Q: The target is a YbaB/EbfC family nucleoid-associated protein from Candidatus Ryanbacteria.

Target sequence: MRETCVFRNSKYSIKIMFDKLKDMYQMQKQAREMQALLGAERAVGSSKDGVIQITLSGSFDVVDVVVTDGAQLTKDVVQKDIKEAFTDAQQKVKGILMQKFKGMV

Starting minibinder: NDDDDAANNGFHLSRKAVLQIKFAQILIKILAPFGDKKSKKLIKKLEKIIELLLTKGNKAVKEAKEEVIEVLEEMP

This is the structural model for those sequences.
Amino acid sequence: MRETCVFRNSKYSIKIMFDKLKDMYQMQKQAREMQALLGAERAVGSSKDGVIQITLSGSFDVVDVVVTDGAQLTKDVVQKDIKEAFTDAQQKVKGILMQKFKGMV
Amino acid sequence: NDDDDAANNGFHLSRKAVLQIKFAQILIKILAPFGDKKSKKLIKKLEKIIELLLTKGNKAVKEAKEEVIEVLEEMP
Repeated sequence: MRETCVFRNSKYSIKIMFDKLKDMYQMQKQAREMQALLGAERAVGSSKDGVIQITLSGSFDVVDVVVTDGAQLTKDVVQKDIKEAFTDAQQKVKGILMQKFKGMV
Repeated sequence: NDDDDAANNGFHLSRKAVLQIKFAQILIKILAPFGDKKSKKLIKKLEKIIELLLTKGNKAVKEAKEEVIEVLEEMP
């Protein structure tokens, strides 16, 4: 007579475990979708002299670099332009991330 | 979702709290390659934000939102 209570507890534990696995799967799916959404965003930064452009993704990957033809390219100029273009792109990506975060939460 | 029964008696984070945790995890991945002192400090702050949400749950959502915004402002 009392064995049904033991069997019932086992079924109850299994159901709770399946519910938790479903929640974990949905959270992993949302994380992948958010990462893809952010990775699809693009921001272009330019050096002040317009010689170099760097494109960053929303996850801060460098996806493209463009150098203008005919520019005088010394070591010092290139180093400065890369820093300027990257900093400009970073600021734009930060703005995109801020907007997306505030819109999500 | 269903509105109905009080069957939601387990530990449940709101969608906002879950999204904040996932966003913080993505920021940690973005910051990890930089390797400088500032980025490491921001990663530790993000880890604390995640811990706050996991321990205090929905009560922490507003505070965590403000702290994630601070991290975004400080990112390189």

A: Every structure and binding outcome here is a computer prediction, not a measurement.

Q: What does K22V do in the binder's second helix?

A: The modelled interface improves greatly, and this variant becomes the parent. Lysine lies against target Met27 and Ala31; valine keeps both and adds Gln30 and Met34. A compact nonpolar side chain probably suits this methionine-rich surface better than a long, charged one.

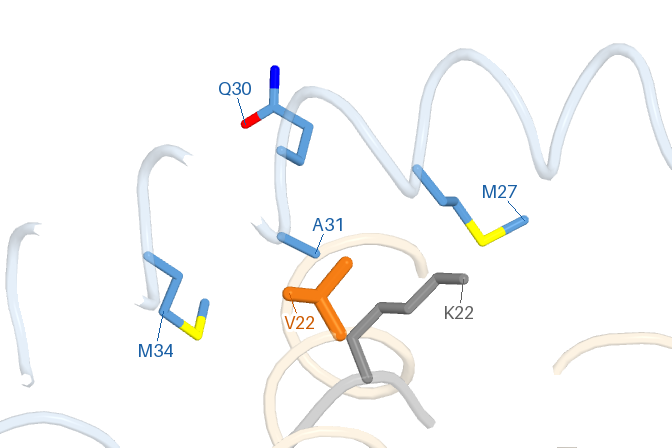
K22V beside target Met27, Gln30, Ala31 and Met34, with the old side chain gray, the new one orange and target residues blue. Only one of the repeated predictions is pictured each time, with dashes for its possible hydrogen bonds; the text follows the consensus of the predictions, so the two can differ.

Q: What about D5E with F11G?

A: This is expected to be a stronger binder, and both swaps carry forward. Position 5, in the first helix, makes no lasting contact either way. In the loop, Gly11 only grazes the target, but neighboring His12 gains a backbone hydrogen bond to target Asp23. Glycine may let the loop settle, though neither swap is tested alone.

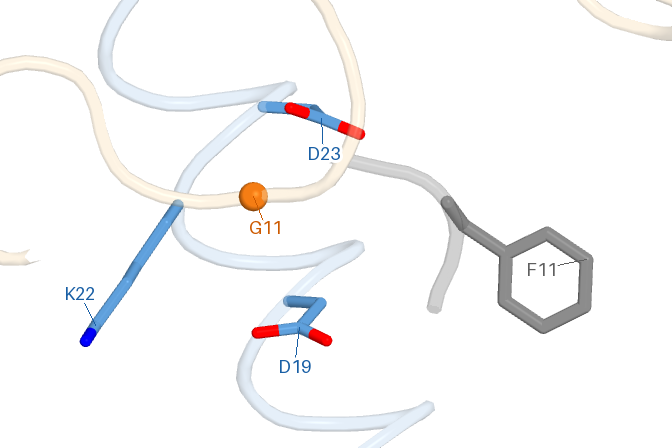
F11G near target Asp19, Lys22 and Asp23, with the old binder overlaid on the new pose.

Q: How do K16M and I30V fare together?

A: The modelled interface deteriorates. In the second helix, Met16 sits closer against target Val105, but the shorter Val30 loses target Ser59 while keeping Phe60. Binder His12 also loses its bond to target Asp23. Either swap could be responsible.

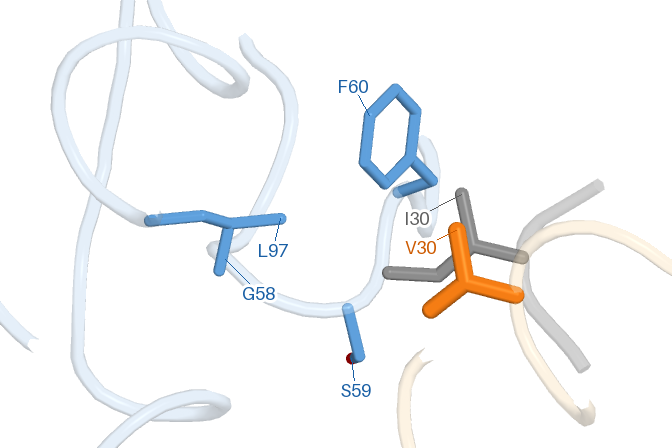
I30V beside target Gly58, Ser59, Phe60 and Leu97.

Q: And L13I, in the loop?

A: A weaker binder is expected. Leu13 rests on target Asp23 and makes a backbone hydrogen bond to it, whereas isoleucine meets target Met27 instead. Binder His12 loses its Asp23 bond too, so branching close to the backbone may distort the loop.

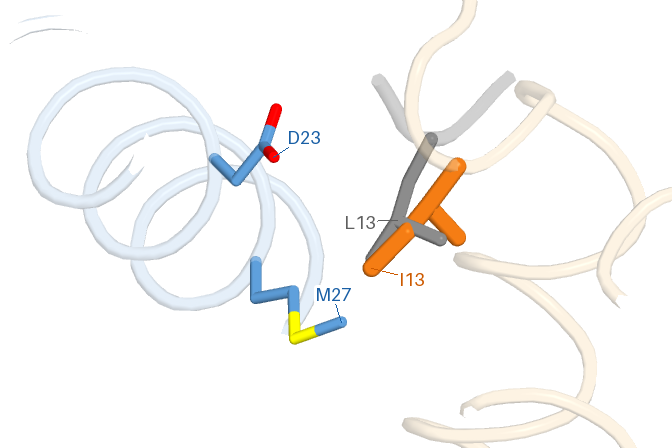
L13I with target Asp23 and Met27.

Q: What happens with I30E and L72I?

A: The modelled interface deteriorates sharply. Ile72, in the fourth helix, retains leucine's contacts with target Leu97, Met98 and Phe101. Glu30 still meets target Ser59 and Phe60, but binder Phe34 loses its hold on Phe60. A charge beside that ring is a plausible cost, although the swaps are not separated.

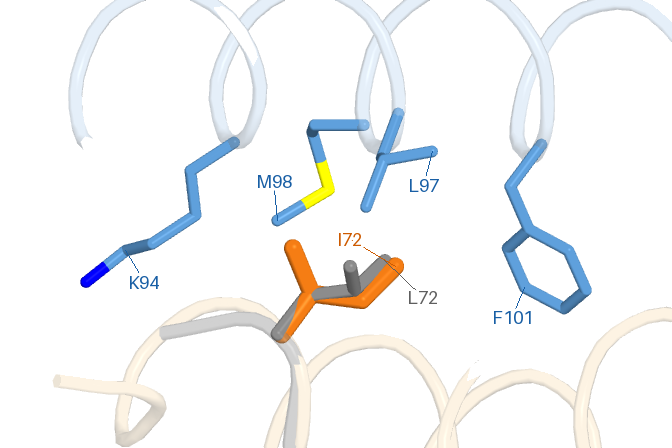
L72I among target Lys94, Leu97, Met98 and Phe101.

Q: How does N8Q with F34M compare?

A: It is expected to bind more weakly than the parent. Loop position 8 gives up a faint contact with target Gln26, while Met34 takes phenylalanine's place against target Phe60. Losing an aromatic pairing might matter, but the contacts do not settle the cause.

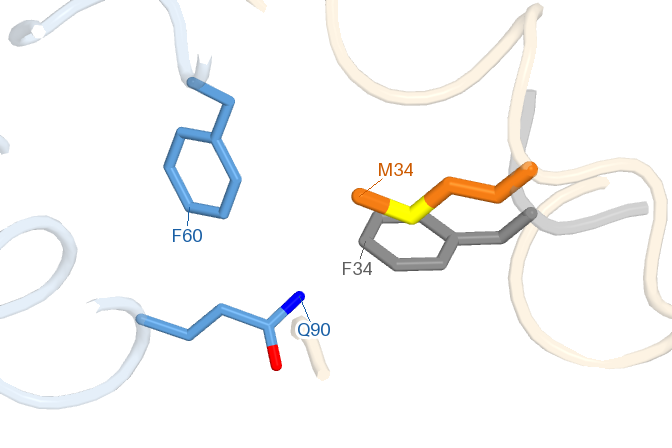
F34M near target Phe60 and Gln90.

Q: What comes of G11R and H12Y?

A: The prediction is a much weaker binder. Arg11 reaches target Lys15 and forms a salt bridge with target Asp19. Tyr12 keeps histidine's hydrogen bond to Asp19 but lacks the backbone bond to target Asp23. The loop's shape may count for more than an added charge pair.

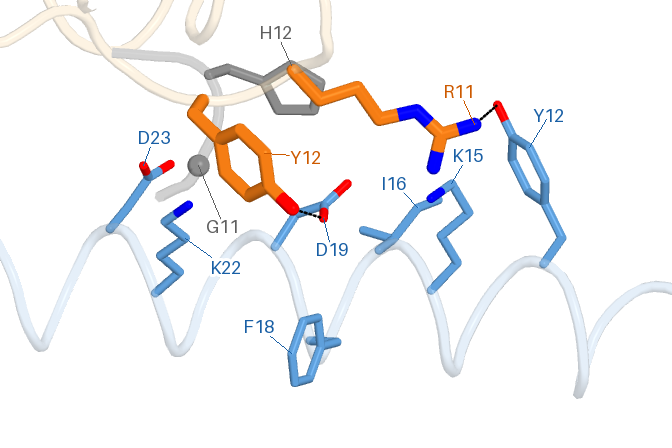
G11R and H12Y near target Lys15, Asp19 and Asp23, with the old binder overlaid on the new pose.

Q: And K16D with L19F, in the second helix?

A: The modelled interface deteriorates markedly. Asp16 lies against target Val105, and Phe19 trades target Gln30 for Phe101 and Val105. Meanwhile, binder Val18 and Val22 lose target Gln26 and Met27, respectively. The larger ring may unseat the helix, or the acid may suit its nonpolar neighbor poorly.

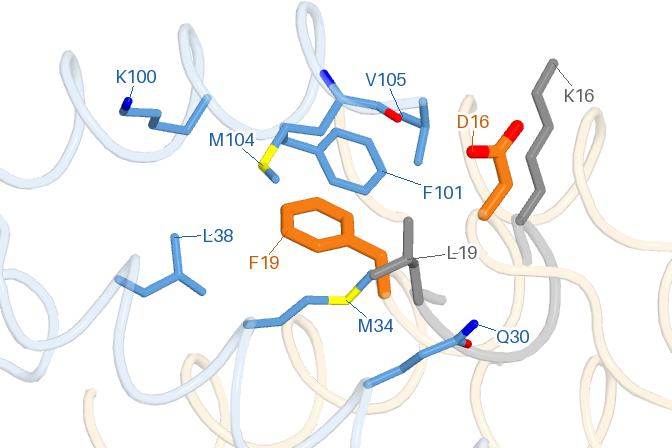
K16D and L19F with target Gln30, Met34, Phe101, Met104 and Val105.

Q: What does I30T do?

A: It gives what is expected to be a far weaker binder. Threonine keeps target Phe60 but loses Ser59, and the distant binder His12 loses contacts too. This site seems to prefer isoleucine's larger, wholly nonpolar side chain.

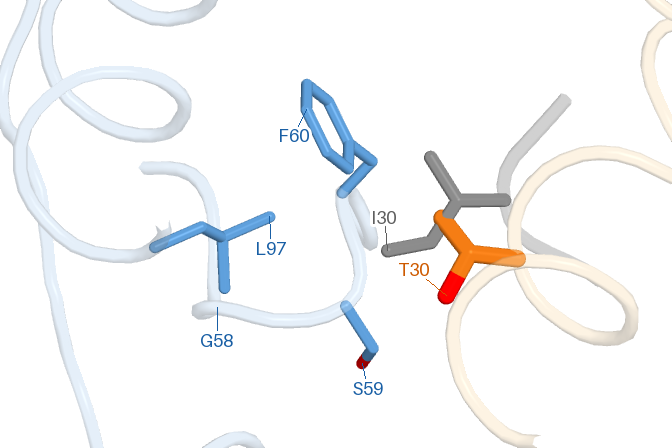
I30T beside target Gly58, Ser59, Phe60 and Leu97.

Q: What about M75D and P76N, at the binder's tail?

A: The modelled interface deteriorates severely. In the parent, Met75 leans on target Lys94 and makes a backbone hydrogen bond to it, while Pro76 skims the surface. The variant cannot be placed reliably, so its contacts are unknown; losing nonpolar bulk is one possible cause.

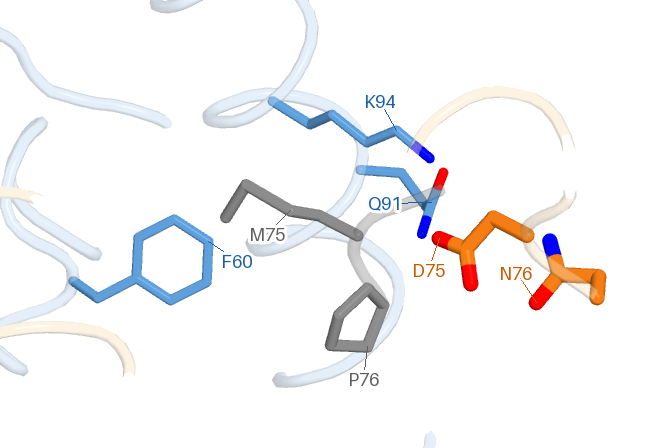
M75D and P76N overlaid on the parent's pose, near target Phe60, Gln91 and Lys94.

Q: How does I30N fare?

A: A much weaker binder is expected. Asparagine stays against target Phe60 but loses Ser59, the pose moves, and binder Ile26 parts from target Gln35. As with threonine, a polar group appears to be a poor substitute for isoleucine here.

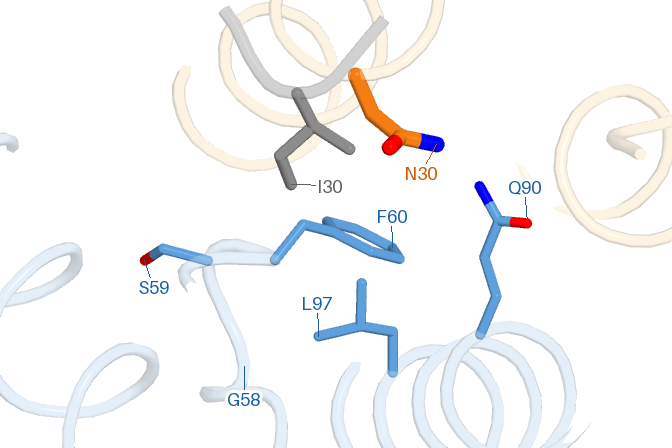
I30N with target Gly58, Ser59, Phe60, Gln90 and Leu97.

Q: And H12R together with L13N?

A: The modelled interface deteriorates greatly. The parent's His12 and Leu13 hold the loop against target Asp19 and Asp23 through hydrogen bonds and close contact. No dependable pose emerges for the variant, so although arginine might seem suited to these acids, its interactions cannot be read.

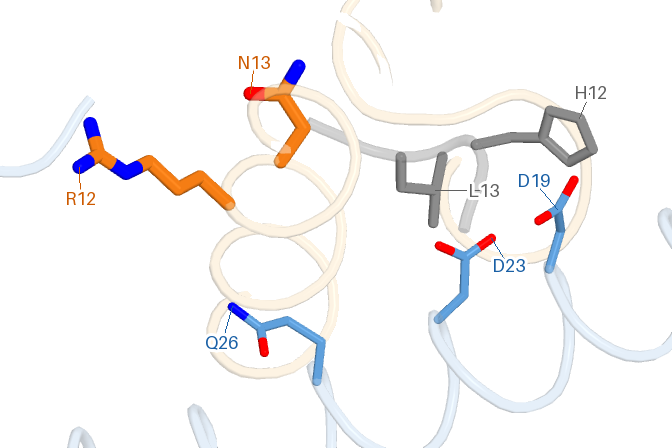
H12R and L13N overlaid on the parent's pose, near target Asp19, Asp23 and Gln26.

Q: What happens with P33K and P76V?

A: The modelled interface improves, making this the new parent. Pro33, in the second helix, has no stable contact, whereas Lys33 forms a salt bridge with target Asp61 and a hydrogen bond to the backbone of target Ser59. At the tail, Val76 nestles against target Phe60, Gln90 and Lys94, replacing proline's glancing contact. Both swaps could contribute.

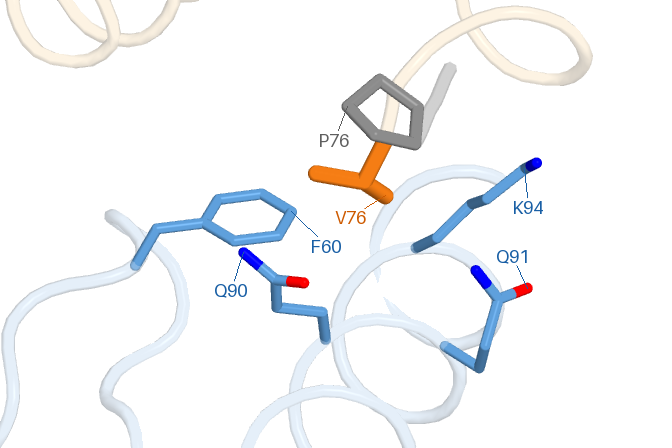
P76V among target Phe60, Gln90, Gln91 and Lys94.

Q: What does I69E do in the fourth helix?

A: The modelled interface is essentially unchanged, and the parent stays. Like isoleucine, glutamate touches target Met98, Phe101 and Lys102. Its carbon chain may preserve the fit while the nearby lysine makes its charge tolerable.

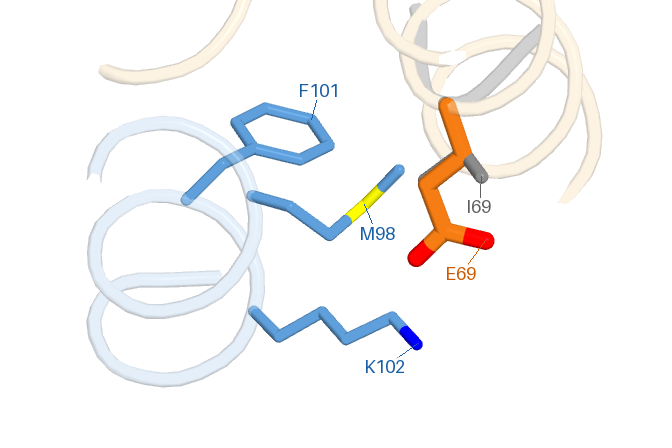
I69E beside target Met98, Phe101 and Lys102.

Q: How about I26Q with F34M?

A: Predicted binding is about the same, so neither swap is kept. Gln26 retains target Met34, Gln35 and Leu38, and the binder's Met34 retains target Phe60. F34M therefore does not always accompany a loss, though both the parent and the partner swap differ from before.

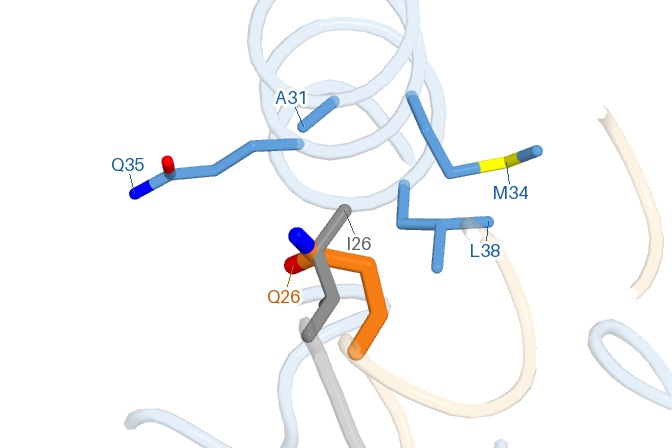
I26Q with target Ala31, Met34, Gln35 and Leu38.

Q: And Q20I with V22P?

A: The modelled interface holds level, leaving the parent in place. Both second-helix positions keep their target partners, including Phe101 and Val105 for Ile20. Binder Leu19 gains target Val105, while binder Phe23 loses target Leu38 and Leu97. Proline often strains a helix, but gains and losses may balance here.

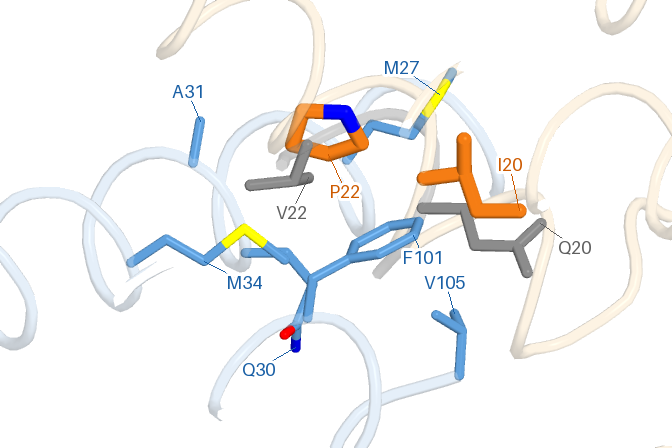
Q20I and V22P with target Met27, Gln30, Ala31, Met34, Phe101 and Val105.

Q: What comes of K33R and E73R?

A: Expected binding stays about level, and the parent is retained. Arg33 reproduces lysine's bonds to target Ser59 and Asp61. Arg73, in the fourth helix, brings a like charge near target Lys102 but keeps the backbone hydrogen bond to target Lys94, which probably depends little on the side chain.

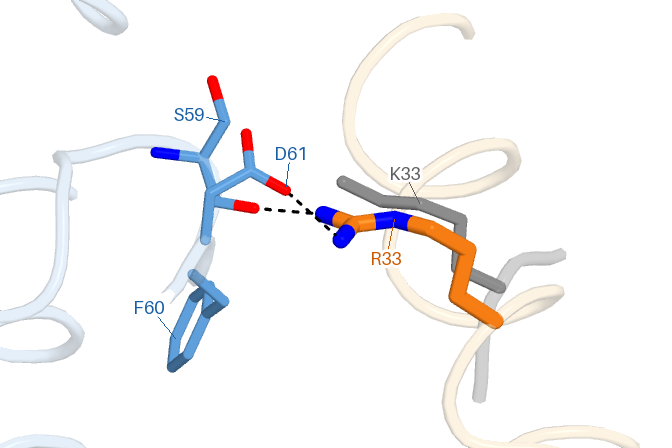
K33R beside target Ser59, Phe60 and Asp61.

Q: Which design comes out best overall?

A: The one carrying D5E, F11G, K22V, P33K and P76V, which is expected to be a much stronger binder than the start and has a confidently modelled interface.

Its sequence: NDDDEAANNGGHLSRKAVLQIVFAQILIKILAKFGDKKSKKLIKKLEKIIELLLTKGNKAVKEAKEEVIEVLEEMV

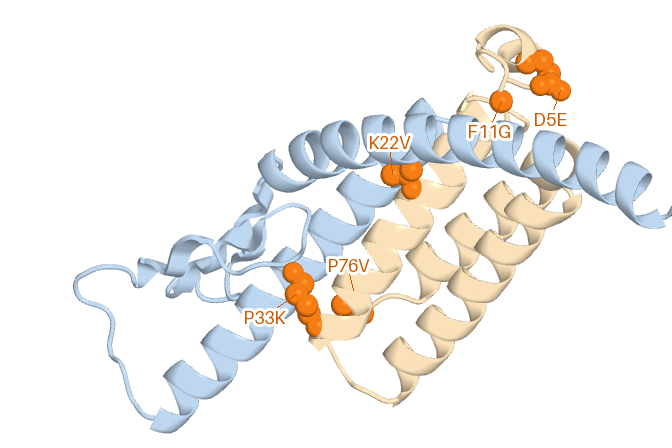
The final complex, with the target pale blue, the binder pale orange and side chains that differ from the start as orange spheres.

Q: What does this target want from a binder?

A: The predictions favor a largely nonpolar face built from the second and fourth helices. Binder Leu19, Val22, Phe23 and Ile26 cover the target helix from Met27 to Leu38, while binder Val68, Ile69 and Leu72 gather around target Phe101. The clearest preferences are a compact nonpolar residue at binder position 22 and isoleucine at 30, which joins Phe34 against target Phe60.

At the edges, they favor the binder's Gly11, His12 and Leu13 loop against target Asp19 and Asp23, lysine or arginine at position 33 facing target Asp61, and a nonpolar tail near target Lys94. Much of that evidence comes from paired swaps. Binder positions 26 and 69 appear to accept long polar side chains.

The predictions argue against lysine at binder position 22, smaller or polar residues at 30 and isoleucine at 13. They also disfavor bulky replacements in the loop, a polar tail, and Asp16 combined with Phe19. New contacts seem to help most when the existing fit survives.